The target was a carboxymuconolactone decarboxylase family protein from Pseudomonas. Its site combined a largely hydrophobic helical surface with an exposed strand edge.

Target sequence: MRKQRTSQSRILNRHPVESLKHLIHLRASQINQCGFCVKMHTREAREANETNERLDRLIVWRHVSDFTSAERAALAWTDQLLSAFHRAITSGSTTTLTVMLAQEISTALKG

Starting minibinder, 94 residues: DPLRADAAERLRPLREAAARGEPLTMTVRPERRDGVRRRTITVRAGDHVARYDRVVTPDGRVTRSLTLDGRPVPIPPDMSLQEFLEVVILVLAN

Predicted structure:
Amino acid sequence: MRKQRTSQSRILNRHPVESLKHLIHLRASQINQCGFCVKMHTREAREANETNERLDRLIVWRHVSDFTSAERAALAWTDQLLSAFHRAITSGSTTTLTVMLAQEISTALKG
Amino acid sequence: DPLRADAAERLRPLREAAARGEPLTMTVRPERRDGVRRRTITVRAGDHVARYDRVVTPDGRVTRSLTLDGRPVPIPPDMSLQEFLEVVILVLAN
């Protein structure tokens, strides 16, 4: 862990809503298999004080404990929507997905 | 991007319906007809429907549009399908 000096203050402050947006963007880039997008959104997340450990493990978010309940719900939502989108594009057929929004996502993000 | 944030705010009725426990239904419809390629994403929750269309004509021109309940919602002219889905997710996260 680097020393806690004011010149490194970006490590000290991570906004939960902005962090969630960066995780969603990065996860979407992984699912879309866009190498440039992954590089760009990873950099943006680090600049917003996201940790390397969480970014490295996002690809397997279901199997690690690094993400909160609200983050896991948002990641599941992202996976479901983009999976349905890609199924429709690949098959050339209409795809429909119905999901329920978990209330804890809305409540946790307001904290 | 201010237009993305404004679009997200305009889609707030979808979030409010989903937050009341109403199911959110997304339909993705790819179409190919006479050299025109259309991809439509329809997102419904409660009595509200958002529809995003991306149309590519045979000459390669791309048009994009978003409506909520049939009314146009301004979006960046280059908003991708992925970015629209990200806006929907953002609406639900706020």
């Amino acid at each position: 862990m680097r020393k806690q000096r004011t010149s490194q203050s970006r490590i000290l402050n991570r906004h939960p809503v902005e962090s969630l947006k960066h995780l969603i963007h990065l996860r979407a880039s992984q699912i879309n298999q866009c190498g440039f997008c992954v590089k760009m959104h990873t950099r943006e997340a680090r600049e917003a004080n996201e940790t390397n450990e969480r970014l490295d493990r996002l690809i397997v978010w279901r199997h690690v404990s690094d993400f909160t309940s609200a983050e896991r719900a948002a990641l599941a939502w992202t996976d479901q929507l983009l999976s349905a989108f890609h199924r429709a594009i690949t098959s050339g057929s209409t795809t429909t997905l119905t999901v329920m929004l978990a209330q804890e996502i809305s409540t946790a993000l307001k904290g | 991007d201010p237009l993305r944030a404004d679009a997200a705010e305009r889609l707030r009725p979808l979030r409010e319906a989903a937050a009341r426990g109403e199911p959110l239904t997304m339909t993705v419809r790819p179409e190919r007809r006479d050299g025109v390629r259309r991809r439509t994403i329809t997102v419904r929750a409660g009595d509200h429907v958002a529809r995003y269309d991306r149309v590519v004509t045979p000459d390669g021109r791309v048009t994009r549009s978003l409506t909520l309940d049939g009314r146009p919602v301004p979006i960046p002219p280059d908003m991708s399908l992925q970015e629209f889905l990200e806006v929907v997710i953002l609406v639900l996260a706020n």

The binder's first strand paired through the backbones of L24, M26 and V28 with target V99, L97 and T95. Its second helix laid L85, I89 and L92 over a patch including target W77, L81 and F85, while binder Q82 and E86 hydrogen-bonded to target N32 and H25. All structures and binding effects described here were computed, not measured in a laboratory. Each mutant was made from and compared with the parent, the best design up to that point.

P30→M gave a predicted loss. The proline, in the first strand, had nestled against target A88, G92 and S93. Methionine traded the latter two for target I89, and hydrogen bonds to target T96 and T98 disappeared, suggesting a disturbance along the paired strands.

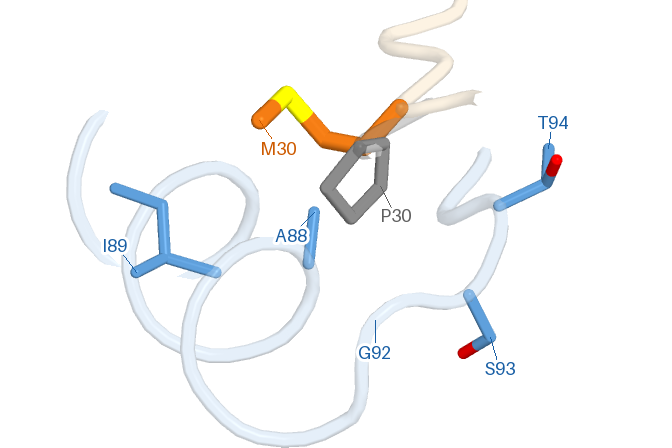
P30→M, with the old side chain gray, the new one orange, and target A88, I89, G92 and S93 blue. Here and below, any dashes link polar atoms that lie close in one sampled model; a bond that most other predictions lack is treated as absent in the text.

Predicted affinity fell with A18→E + I89→E. Binder I89 had sat among target I24, W77, T78 and L81, whereas glutamate only grazed target H25 and A28. Position 18 loosened against target L101, and the binder shifted. The cost of burying a charge is a likely cause, though neither edit was tested alone.

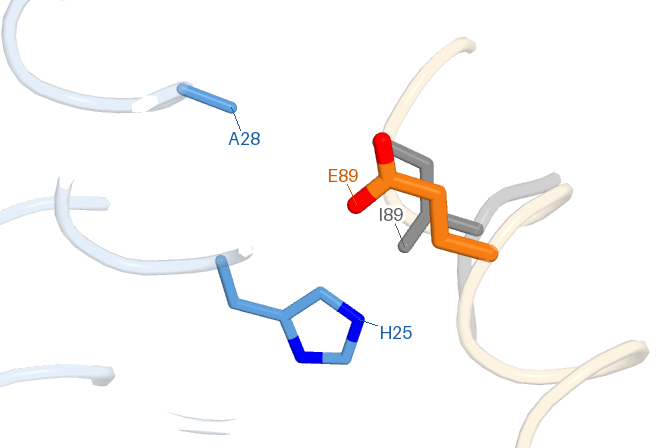
I89→E near target H25 and A28, with the old binder superimposed on the new pose.

A19→V left predicted affinity about the same and was not kept. Valine turned a glancing contact between the first helix and target L101 into a firmer one, without evident benefit.

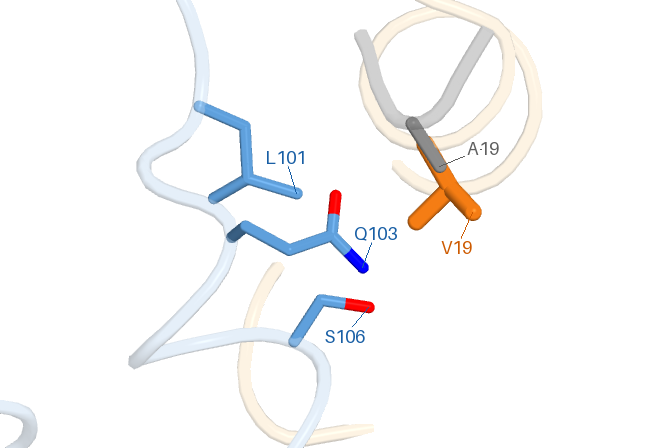
A19→V beside target L101, Q103 and S106.

R39→E + E86→Q was computed to be neutral, so the parent stayed. Position 39 still leaned on target I89, and glutamine kept the hydrogen bond to target H25 while losing contact with A28. Neither original charge appeared essential.

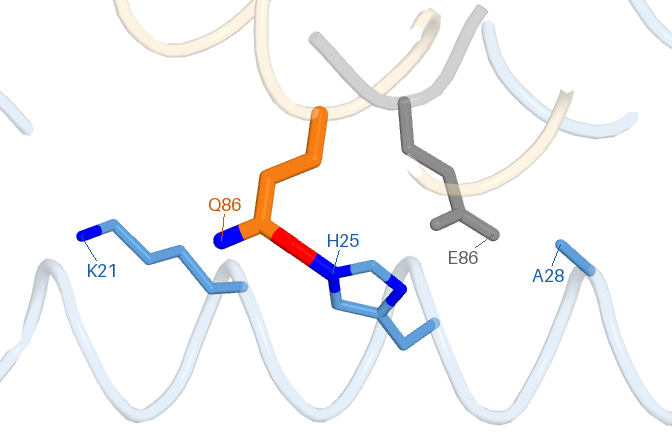
E86→Q with target K21, H25 and A28.

P30→L + R39→S was computed to be unfavorable. Like methionine, leucine reached target A88 and I89 but left the loop at G92 and S93. Serine gave up the arginine's contact with target I89, so either edit could have contributed.

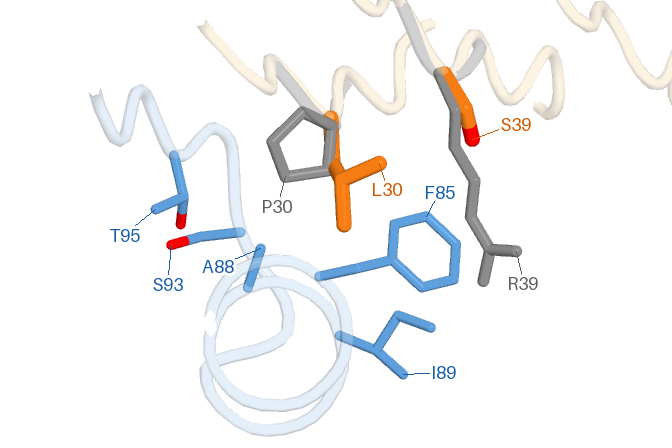
P30→L + R39→S near target F85, A88, I89 and S93, with the old binder superimposed on the new pose.

V87→T brought a predicted gain and became the parent. Neither side chain at this second-helix position touched the target consistently, so the contacts did not explain the improvement.

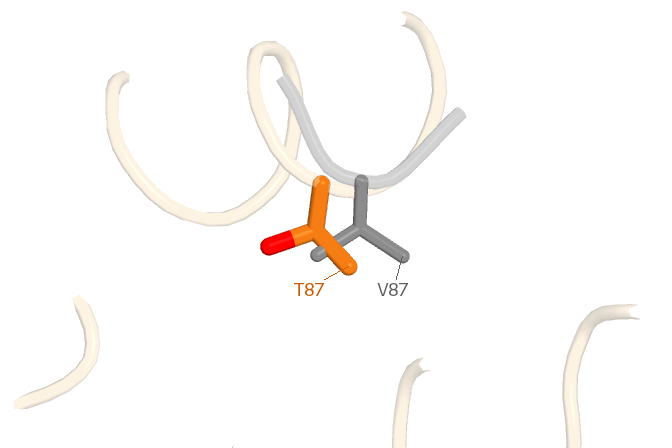
V87→T, with no target residue near enough to draw.

L85→M made little predicted difference and was set aside. Methionine kept the contact with target L82 and exchanged target F85 for L81, apparently an even trade within the hydrophobic patch.

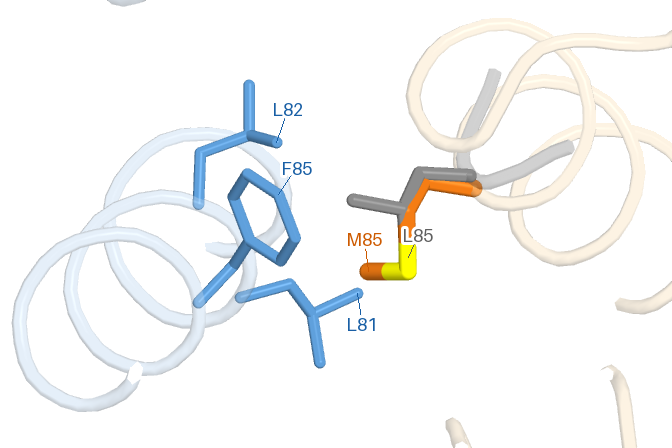
L85→M among target L81, L82 and F85.

With Q82→A, predicted affinity fell. The glutamine had hydrogen-bonded to target N32, while alanine, short and nonpolar, only skimmed target A28 and N32. The missing bond probably mattered more than a new contact between binder A93 and target L109.

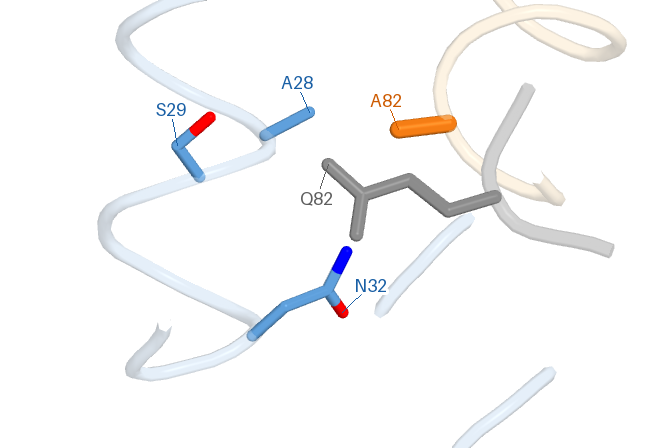
Q82→A facing target A28, S29 and N32.

R15→T + P30→E produced a large predicted loss. Position 15 had no lasting target contact before or after. Glutamate at 30 lost all the proline's contacts, and the hydrogen bond from binder T25 to target T98 vanished again. This pointed toward position 30, although R15→T may have added to the loss.

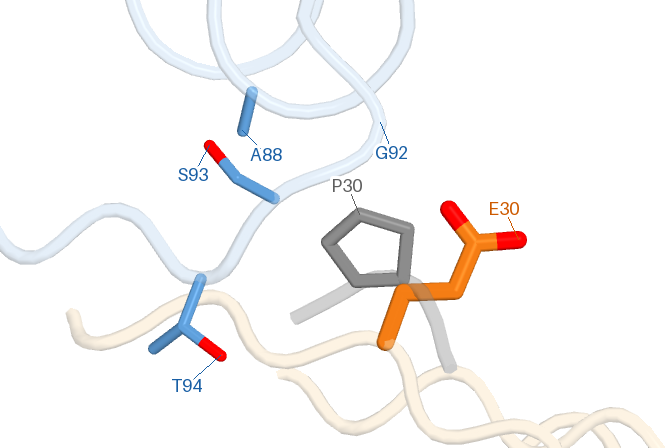
P30→E near target A88, G92, S93 and T94.

Predicted affinity rose with V56→Q + P77→A, and both edits joined V87→T in the parent. Neither position, in the third strand and a loop respectively, engaged the target before or after, and binder R29 lost its contact with target T94. The contacts offered no explanation, and neither edit could be credited alone.

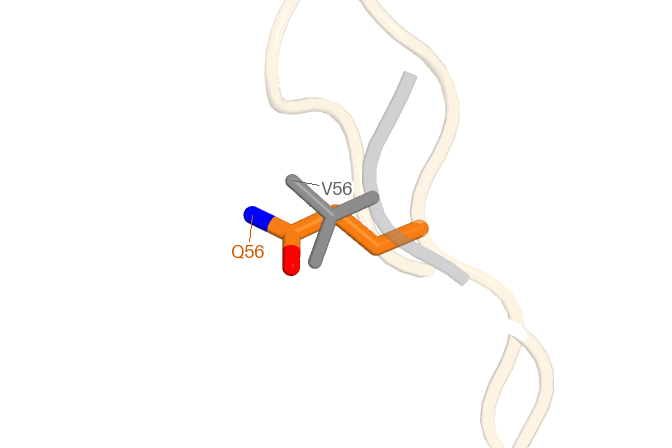
V56→Q, with no target residue within drawing distance.

I89→V was computed to be about neutral and was not adopted. Valine retained target I24 and W77, gave up T78 and L81, and picked up A74. The pocket seemed to tolerate a slightly smaller hydrophobic side chain.

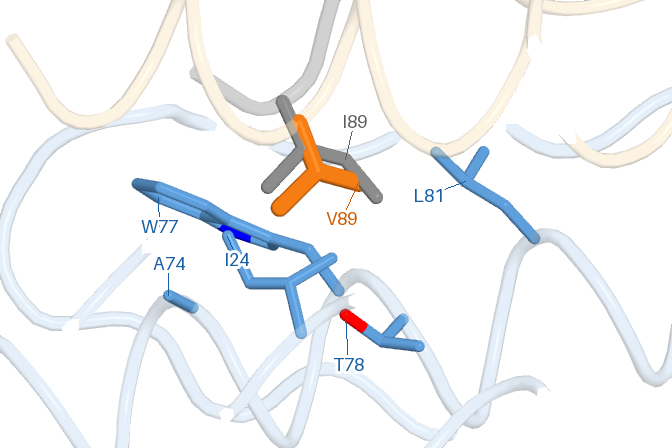
I89→V among target I24, A74, W77, T78 and L81.

L24→A led to a predicted loss. The backbone hydrogen bond to target V99 survived, but the leucine's packing against target V99 and L101 did not, nor did the bond from binder T25 to target T98. Backbone pairing apparently needed support from a larger nonpolar side chain.

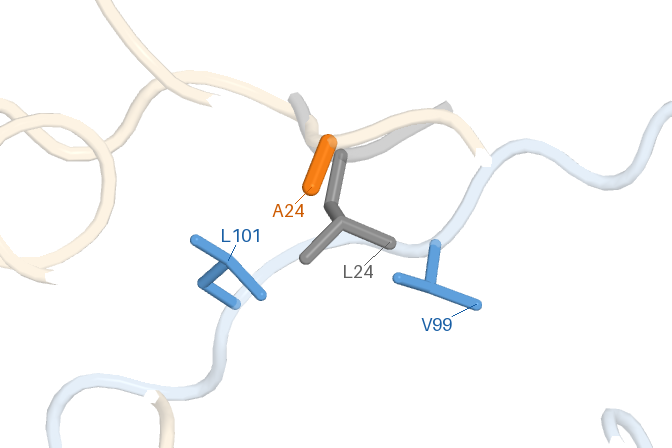
L24→A beside target V99 and L101.

M26→I + L92→I was computed to be unfavorable. Position 26 still met target L81 and paired with L97, and position 92 still rested on target W77. These unchanged contacts left the result unexplained, though isoleucine's branch near the backbone may have fitted less well at either site.

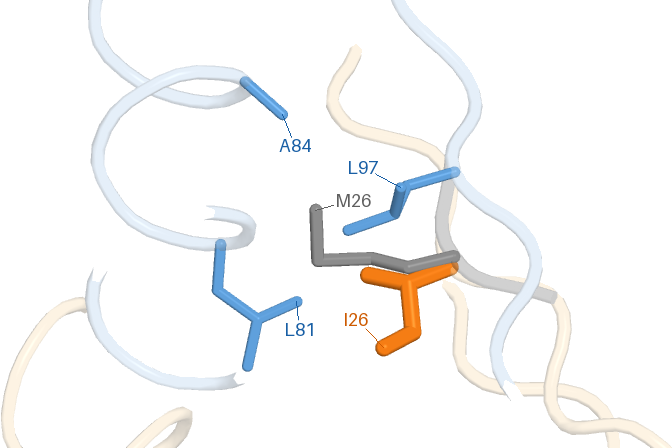
M26→I with target L81, A84 and L97.

L81→F, in the binder's second helix, lowered predicted affinity. The ring kept the leucine's contact with target F85 and added target L82, while binder Q82 gained a hydrogen bond to target S29. The added contacts did not account for the loss, which may have reflected excess bulk.

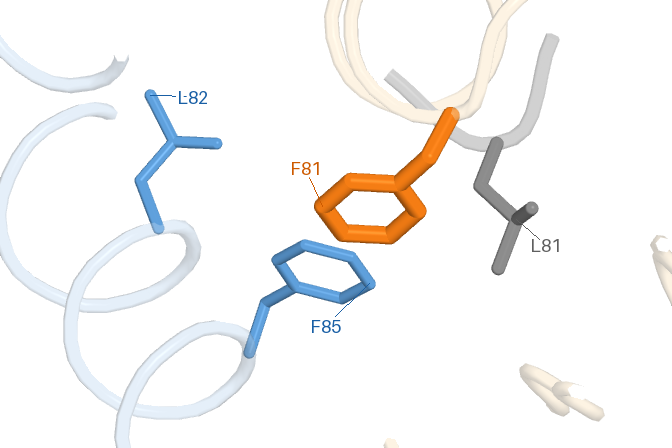
Binder L81→F against target L82 and F85.

L81→N gave a predicted gain and was carried into the parent. Asparagine still touched target F85, and binder I41, in the second strand, now reached that ring too. A compact polar residue may have let the binder settle more closely around it.

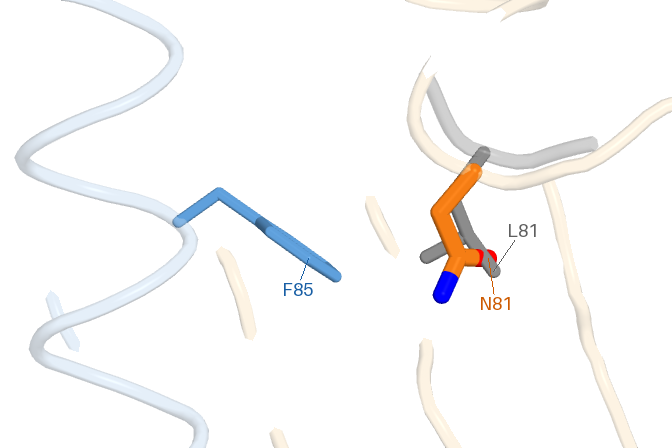
Binder L81→N beside target F85.

Predicted affinity held roughly level with N81→D, and asparagine stayed. The similarly sized aspartate kept the contact with target F85, suggesting that size and polarity counted for more here than charge.

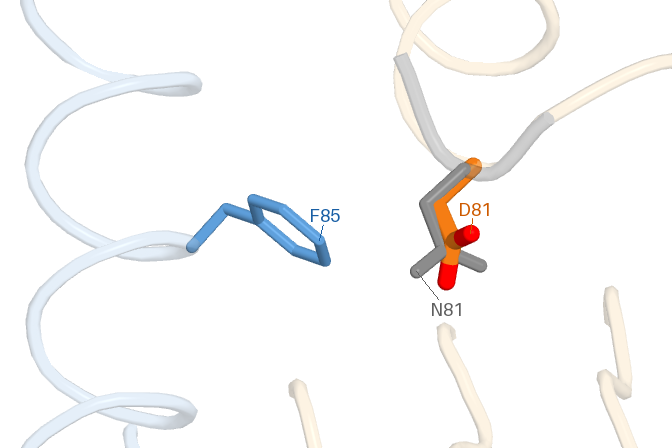
N81→D next to target F85.

With A93→E, predicted affinity fell sharply. Alanine, near the binder's end, had lightly brushed target L20, A74, W77 and L109. Glutamate pressed against target A73, A74 and W77 and hydrogen-bonded to the tryptophan, but binder L24 and L92 lost target L101, and binder L90 lost target L20. A long, charged side chain probably disrupted this nonpolar corner.

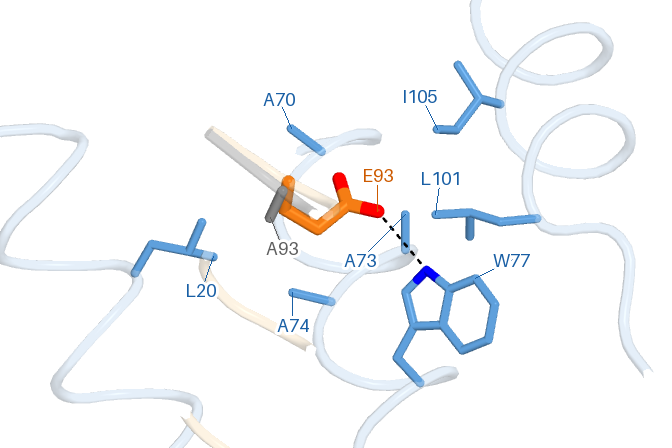
A93→E among target L20, A73, A74, W77 and L101.

D1→S + S65→T caused no appreciable predicted change and was dropped. These positions, at the binder's N-terminus and in its fourth strand, made no stable contact with the target in either form.

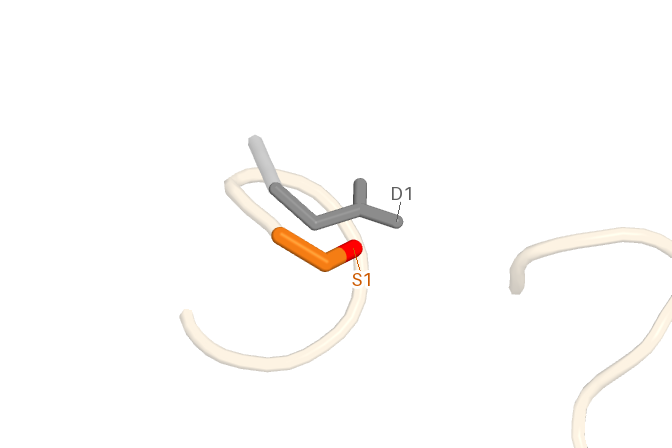
D1→S, with no target residue close enough to show.

A19→G + L24→R was computed to be strongly unfavorable. Arginine stayed paired with target V99 but exchanged target L101 for A102. Binder T25 lost its hydrogen bond to target T98, and binder L90 and L92 lost target L20 and L101. Charge at a hydrophobic position was a plausible cause, though glycine, itself off the interface, may also have weakened the first helix.

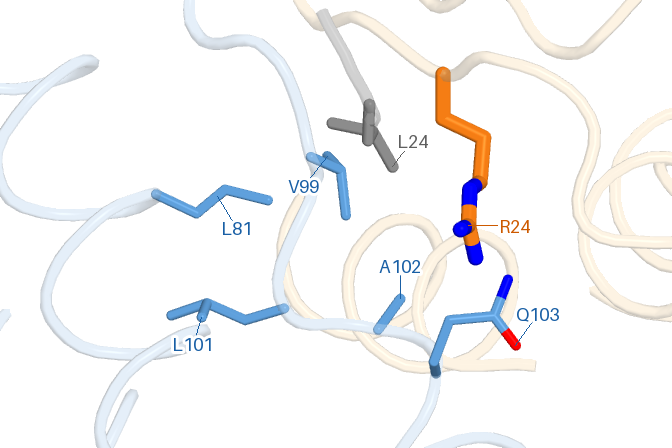
L24→R near target L81, V99, L101 and A102.

The best design carried V56→Q + P77→A + L81→N + V87→T. It showed a large predicted gain over the start, with a confidently modelled interface.

Final sequence: DPLRADAAERLRPLREAAARGEPLTMTVRPERRDGVRRRTITVRAGDHVARYDRVQTPDGRVTRSLTLDGRPVPIPADMSNQEFLETVILVLAN

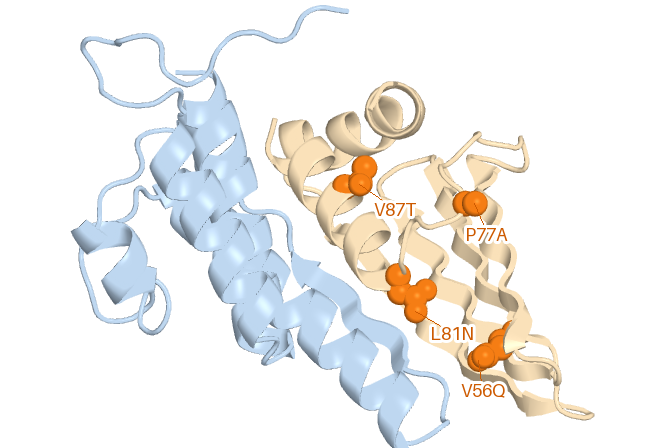
The final complex, with the target pale blue, the binder pale orange and side chains changed from the start as orange spheres.

Against this target, the predictions favored a binder strand paired with target T95 to V99 and a helix covering the patch around target W77, L81 and F85. On the binder's strand, they favored leucine at 24 and proline at 30 against the target loop, with nonpolar M26 and V28 and hydrogen-bonding T25 and T27 retained between them. On the helix, they favored hydrophobic residues at 85 and 89, with some latitude in shape, alongside the retained leucines at 90 and 92. Position 82 suited a glutamine able to reach target N32, position 81 a compact polar residue, and position 93 a small alanine rather than glutamate.

The changes to avoid were replacing binder P30, trimming 24 or 82 to alanine, placing an aromatic ring at 81 and introducing charge at 93. Paired edits also argued against charge at 24 or 89 and against isoleucine at both 26 and 92. Extra contacts alone did not ensure a predicted gain, and some gains came from positions that made no lasting contact with the target.